A glutamine on one helix of the target, an N-acetyltransferase from Phyllobacteriaceae, lies where the N-terminal loop and third helix of an 87-residue minibinder meet. The binder's first helix rests farther along the same target helix. All structures and effects on binding described here are computed, and none has been tested by experiment.

Target sequence: MKLRPATAEDARLLFDWRNEPLTRAMSVSTEPVTWEAHLQWLSARLARPEPGLYICEDNGSARGMVRIDDDQISYSIDLNFRGKGAATRMLMLARHHFGPKRARIKRSNEASAKAAMKAGHTVEYIKD

Starting binder sequence: NPYGGEHVSAKELFKRSKEAFKRYMLDPDKAFRKKVRKISKEYGKILKKYAKKGKDIKAAELYLEFLAELERAKRKFEKLRAAAGLQ

Backbone model:
């Protein structure tokens, strides 16, 4: 399992992950993201000198995404790889590379909060 | 997780494309730098047009395509160098 910088070639993958129904339910905005909004977001993100956007790969397959914003961490896991400690392992890898971070997590998302705490990150609960 | 509210203008993307060009031109591989100049010239011409016309969505799409082309070229030349170094 490794983290690599996201590239523009990940645009469709990141879009599909963001629009997966469970991911949307746990996001601040629960509405589907349009392709145009995704292009705007991704182009702005990758235009930064340090994008802070990473793909988690395992055995050559993309498993999830990690985003670093200063002292904050955001993440998602591909639906097919959720469970079995996958989020915890990815977040431990992120802690190894970037140090402990603050994860802003909806209070109802207990699984995400537990994974972040097990990996050594701080959880800041936000309104559902 | 702020997907909302983030917007980038075509003018900003044109500026960032010149910065990306400079970063990729730091590579010591002369053949790769020649490819970077070709890609950047082709995409820069269109991005400049979109910047003048305020075509922000089209610029975003083209900018991502530009970055993807630069990365594909980088991987291709790295693979060629590795193959040559093994012989």
């Amino acid at each position: 399992m490794k983290l690599r910088p996201a590239t523009a070639e990940d645009a469709r993958l990141l879009f599909d992950w963001r629009n997966e129904p469970l991911t949307r339910a746990m996001s601040v905005s629960t509405e589907p993201v349009t392709w145009e909004a995704h292009l705007q977001w991704l182009s702005a993100r990758l235009a930064r000198p340090e994008p802070g956007l990473y793909i988690c790969e395992d055995n050559g397959s993309a498993r999830g995404m990690v985003r670093i914003d200063d002292d904050q961490i955001s993440y998602s896991i591909d639906l097919n790889f959720r469970g079995k400690g996958a989020a915890t392992r990815m977040l431990m890898l992120a802690r190894h590379h970037f140090g402990p971070k603050r994860a802003r997590i909806k209070r109802s998302n207990e699984a995400s909060a537990k994974a972040a705490m097990k990996a050594g990150h701080t959880v800041e609960y936000i309104k559902d | 997780n702020p997907y909302g509210g983030e917007h980038v203008s075509a003018k900003e993307l044109f500026k960032r494309s010149k910065e990306a060009f400079k970063r990729y031109m730091l590579d010591p591989d002369k053949a790769f730098r020649k490819k970077v100049r070709k890609i950047s010239k082709e995409y820069g011409k269109i991005l400049k047009k979109y910047a003048k016309k305020g075509k922000d969505i089209k610029a975003a799409e083209l900018y991502l395509e530009f970055l993807a082309e630069l990365e594909r070229a980088k991987r291709k030349f790295e693979k060629l160098r590795a193959a040559a170094g093994l012989q």

That glutamine is target Q40. Each round makes one edit to the binder and compares the result with the working design, the best variant up to that point.

In round 1, Y3→G is predicted to be tolerated, with no gain, and is not kept. The loop tyrosine lies against target R18, V33, H38 and W41 and hydrogen-bonds to H38, whereas glycine only grazes V33. Binder P2 now meets W41, which may offset the loss.

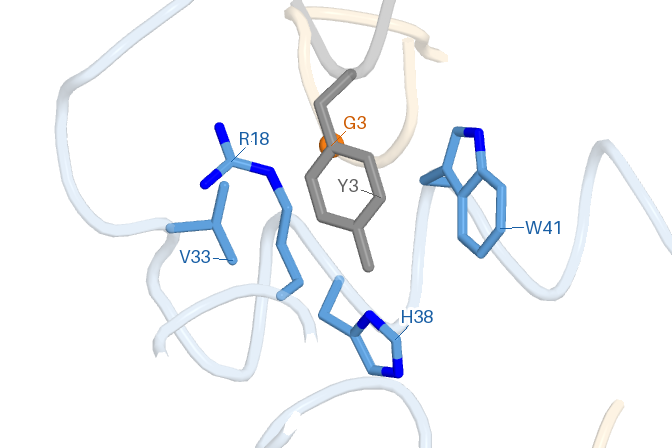
Y3→G, with the old side chain in gray, the new residue in orange and target R18, V33, H38 and W41 in blue. Here and below, any dashes link polar atoms that lie close in one sampled model; only those that persist from model to model count as bonds in the text.

Round 2 tests I57→Y, which scores below the working design. On helix 3, the isoleucine rests against target E36 and Q40. A tyrosine ring may be too bulky there, but the variant cannot be placed reliably enough to tell.

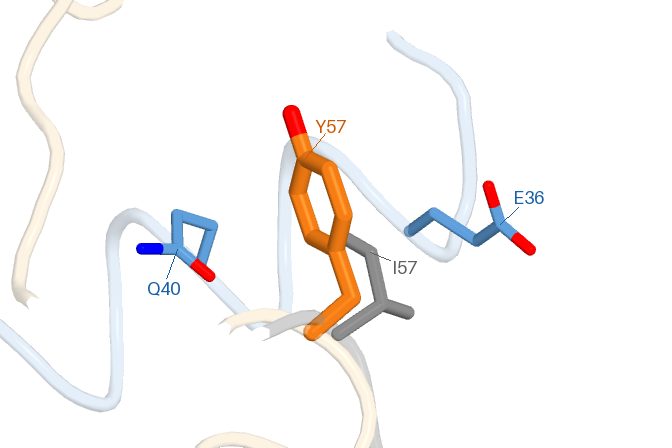
I57→Y beside target E36 and Q40.

V8→I, in round 3, is predicted to stabilize the complex greatly and is carried forward. Both residues contact target A44 and hydrogen-bond to Q40 through the loop backbone. The extra carbon may improve the fit, and binder R16 also gains a hydrogen bond to the backbone of target A47.

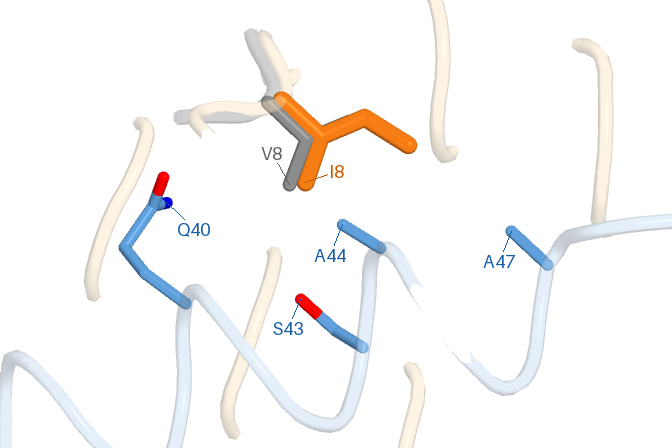
V8→I with target Q40, S43, A44 and A47.

With E61→D in round 4, the design is far less likely to bind, by the model. Either acid touches target L39 from helix 3, so the contacts do not explain the drop. Aspartate's lower helix propensity is one possible cause.

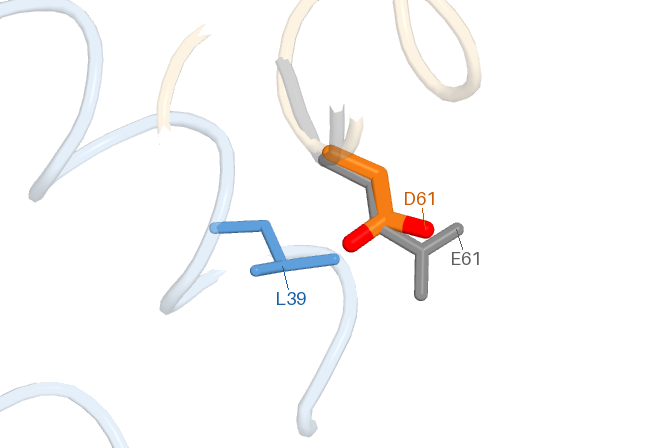
E61→D next to target L39.

Round 5 introduces L64→R, which is predicted to be severely damaging. This helix 3 leucine nestles among target A8, L39, L42 and S43, a largely nonpolar patch where burying a charge is probably costly. The arginine variant has no dependable modeled arrangement on the target.

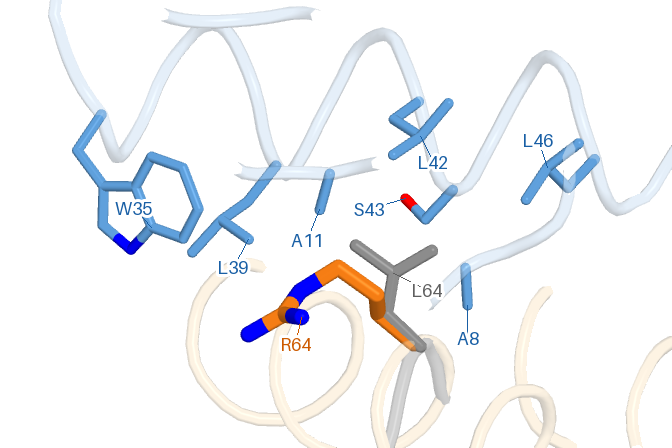
L64→R laid onto the earlier design's pose, with target residues including A8, L39, L42 and S43.

In round 6, E6→Q scores level with the working design, which stays as it is. Glutamine preserves the loop's contacts with target W41 and A44 but loses the salt bridge to R48, suggesting that this charge pair adds little.

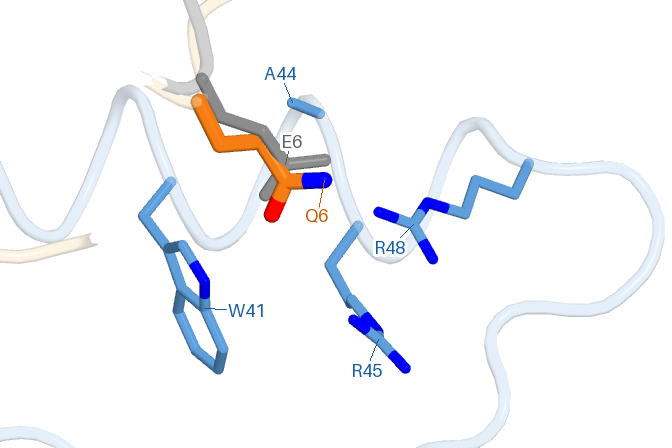
E6→Q near target W41, A44, R45 and R48.

L67→I, the edit of round 7, is predicted to destabilize the complex strongly. Leucine reaches target L46 from helix 3, while isoleucine makes no lasting contact. Binder A60 and E61 also part from target L39, and binder E6 loses its salt bridge. Branching closer to the backbone may alter how the whole helix sits.

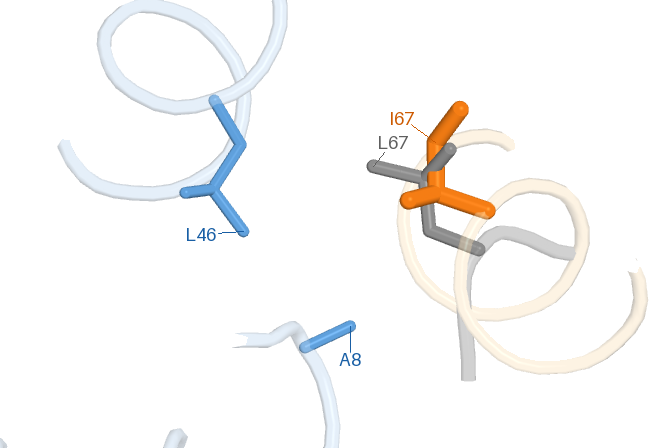
L67→I with target A8 and L46.

Round 8 brings L62→A, which is predicted to be advantageous and joins the working design. Neither residue at this helix 3 position holds a contact with the target, so the benefit is presumably indirect.

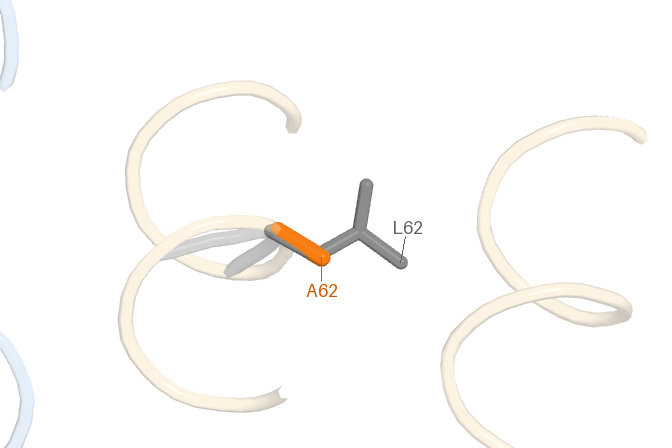
L62→A, with no target residue close enough to draw.

In round 9, L64→H scores far below the working design. No trustworthy placement emerges to show what becomes of leucine's contacts with target A8, L39, L42 and S43. Like arginine, histidine probably brings too much polarity and an ill-fitting shape to this patch.

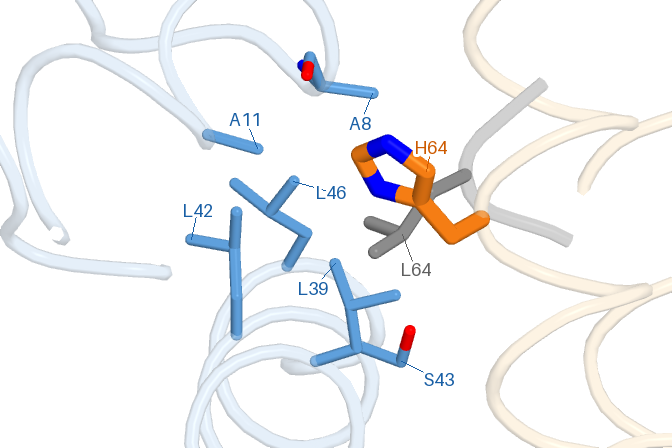
L64→H among target A8, A11, L39, L42, S43 and L46.

E42→K is predicted to be neutral in round 10 and is not retained. This helix 2 position engages the target with neither side chain, which may be why reversing its charge matters so little.

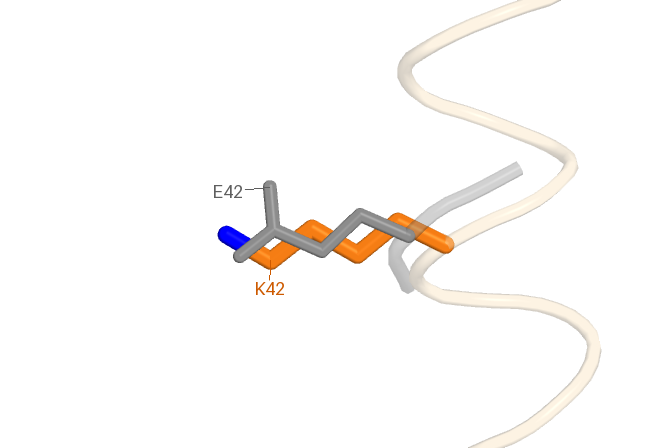
E42→K, with no target residue near enough to appear.

After R16→A in round 11, the design is more likely to bind, by the model, and the edit is kept. Arginine leans on target A47 from helix 1, whereas alanine scarcely reaches it. Reduced contact does not explain a gain, though removing a long, flexible, charged side chain may lower the cost of association.

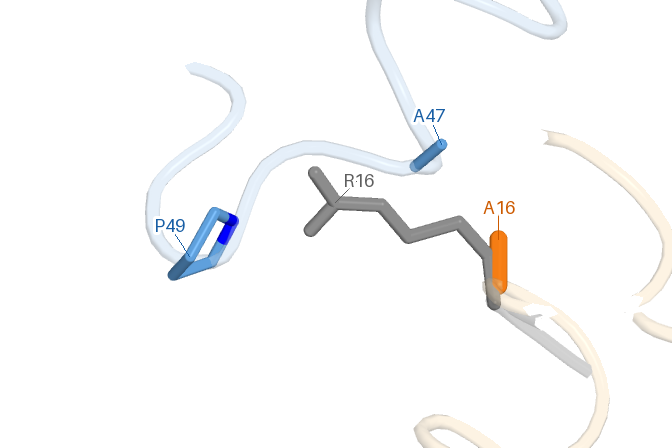
R16→A beside target A47 and P49.

Round 12 tests H7→Y, which is predicted to be tolerated but does not displace the working design. Both rings lie against target Q40, and only histidine hydrogen-bonds to it. That particular bond from the loop therefore seems dispensable.

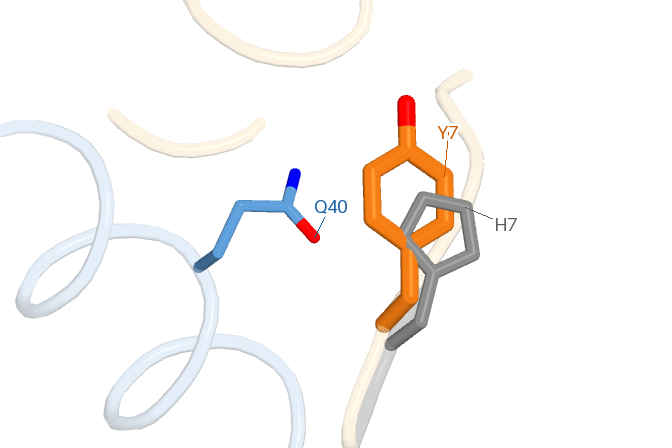
H7→Y against target Q40.

E6→I, in round 13, scores about the same as the working design and is set aside. Isoleucine trades the contact with target A44 and the salt bridge to R48 for a contact with W41, again suggesting that the loop needs no charge here.

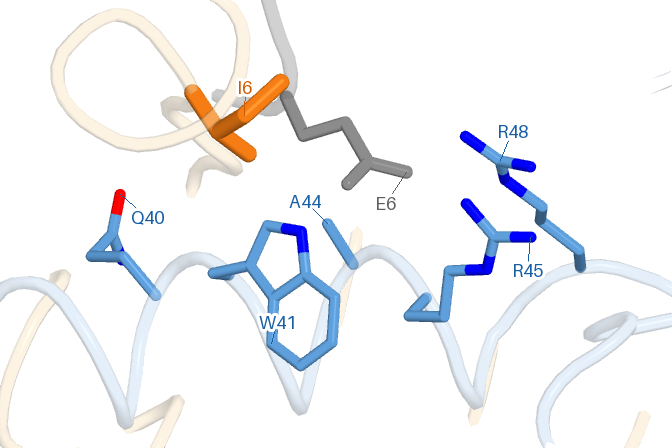
E6→I with target Q40, W41, A44, R45 and R48.

In round 14, L13→Y is predicted to be highly damaging. Leucine meets target S43 from helix 1, and tyrosine extends to A44 and A47 as well, hydrogen-bonding to the A44 backbone. Despite further new contacts elsewhere, binder H7 and I8 lose their hydrogen bonds to target Q40, and binder A60 shifts from L39 to Q40. The larger ring may wedge the binder out of position.

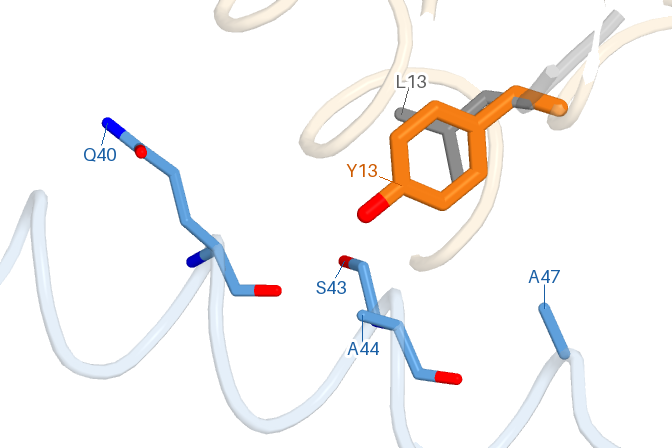
L13→Y near target Q40, S43, A44 and A47.

Round 15 introduces L13→D, which is predicted to destabilize the complex sharply. The short, charged aspartate only brushes target S43. Binder A60 gains a contact with target Q40, but the I8 backbone bond to Q40 disappears, as it does with tyrosine. Leucine's size and nonpolar surface may help keep the loop aligned.

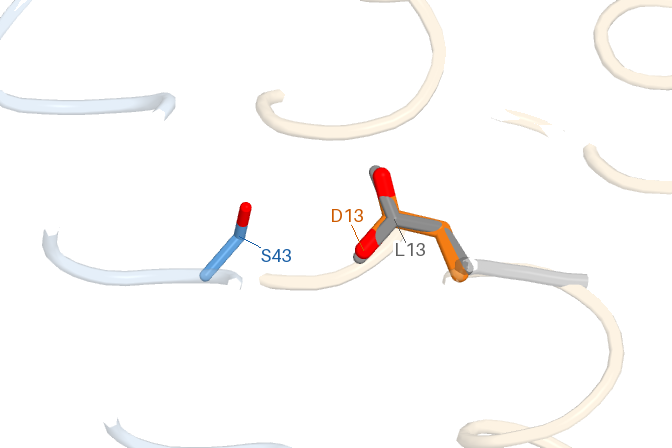
L13→D next to target S43.

With A60→N in round 16, the design is less likely to bind, by the model. Alanine touches target L39 from helix 3, and asparagine adds contacts with Q40 and S43, including hydrogen bonds to S43. However, binder I8 loses its backbone bond to Q40, while binder L13 leaves S43 and I57 leaves Q40. The bigger side chain appears to displace its neighbors.

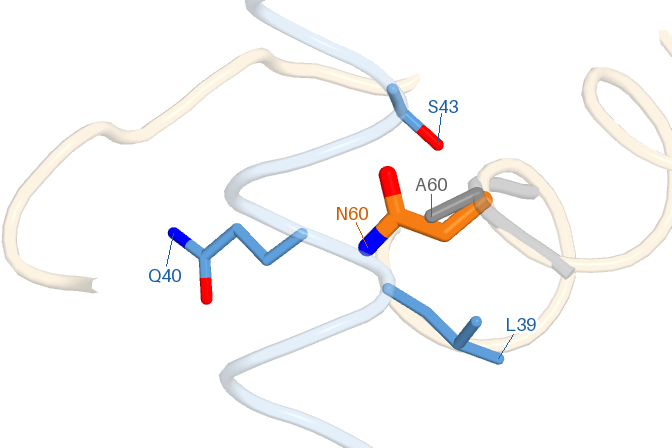
A60→N with target L39, Q40 and S43.

Y63→F is predicted to be tolerated in round 17, without benefit, so tyrosine stays. Either ring covers target S43 and A47 from helix 3, and binder A16 now settles against A47 too. The hydroxyl seems unnecessary.

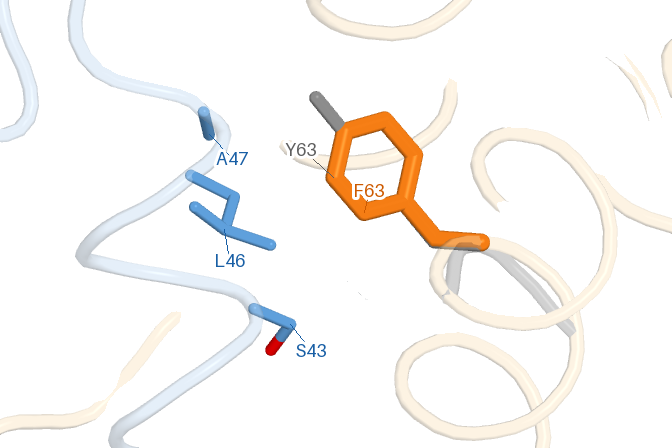
Y63→F beside target S43, L46 and A47.

In round 18, E6→Q, now in the presence of binder A16 and A62, scores on a par with the working design and is not adopted. Glutamate contacts target A44 and pairs with R48, while glutamine here keeps no consistent contact. This side chain apparently contributes little.

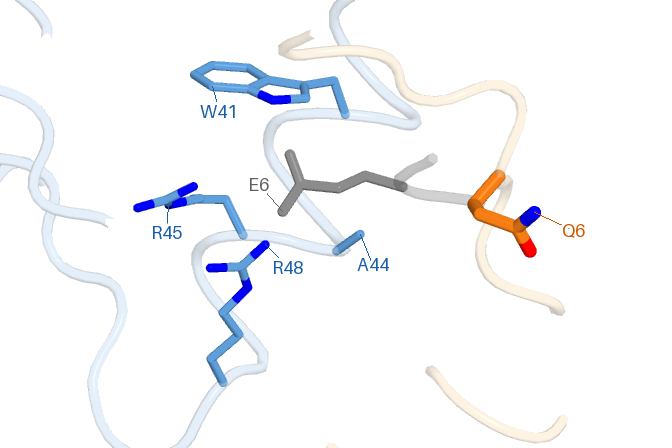
E6→Q with target W41, A44, R45 and R48.

The best design overall carries V8→I/R16→A/L62→A. It scores far above the starting design, and its interface is predicted with confidence.

Final binder sequence: NPYGGEHISAKELFKASKEAFKRYMLDPDKAFRKKVRKISKEYGKILKKYAKKGKDIKAAEAYLEFLAELERAKRKFEKLRAAAGLQ

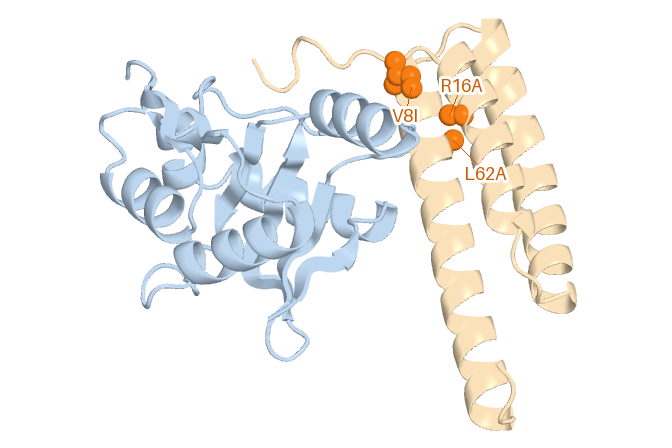
The whole final complex, with the target in pale blue, the binder in pale orange and the side chains of V8→I/R16→A/L62→A as orange spheres.

The predictions favor a binder that fits nonpolar side chains closely along the target helix from E36 to A47. On binder helix 3, that means leucine at 64 for the patch of target A8, L39, L42 and S43, leucine at 67 for L46, isoleucine at 57 for E36 and Q40, and a small alanine at 60 for L39. Either tyrosine or phenylalanine serves at 63, and glutamate is much preferred to aspartate at 61. Nearer the binder's N-terminus, the predictions favor leucine at 13 against target S43 and isoleucine at 8 against A44, with its backbone hydrogen-bonded to Q40. Alanine is preferred at binder positions 16 and 62, although it makes little or no contact there.

Binder positions 3, 6, 7 and 42 accept the substitutions tried. Binder R72 and R75 form salt bridges with target E9, and binder E71 touches T7, but no round tests their importance. The edits to avoid, by the model, are polar or charged residues at 64, a β-branched isoleucine at 67, bulky rings at 13 or 57, and aspartate at 13 or 61. Added contacts, as with asparagine at 60, are also disfavored when they come at the expense of the loop's backbone bond to target Q40.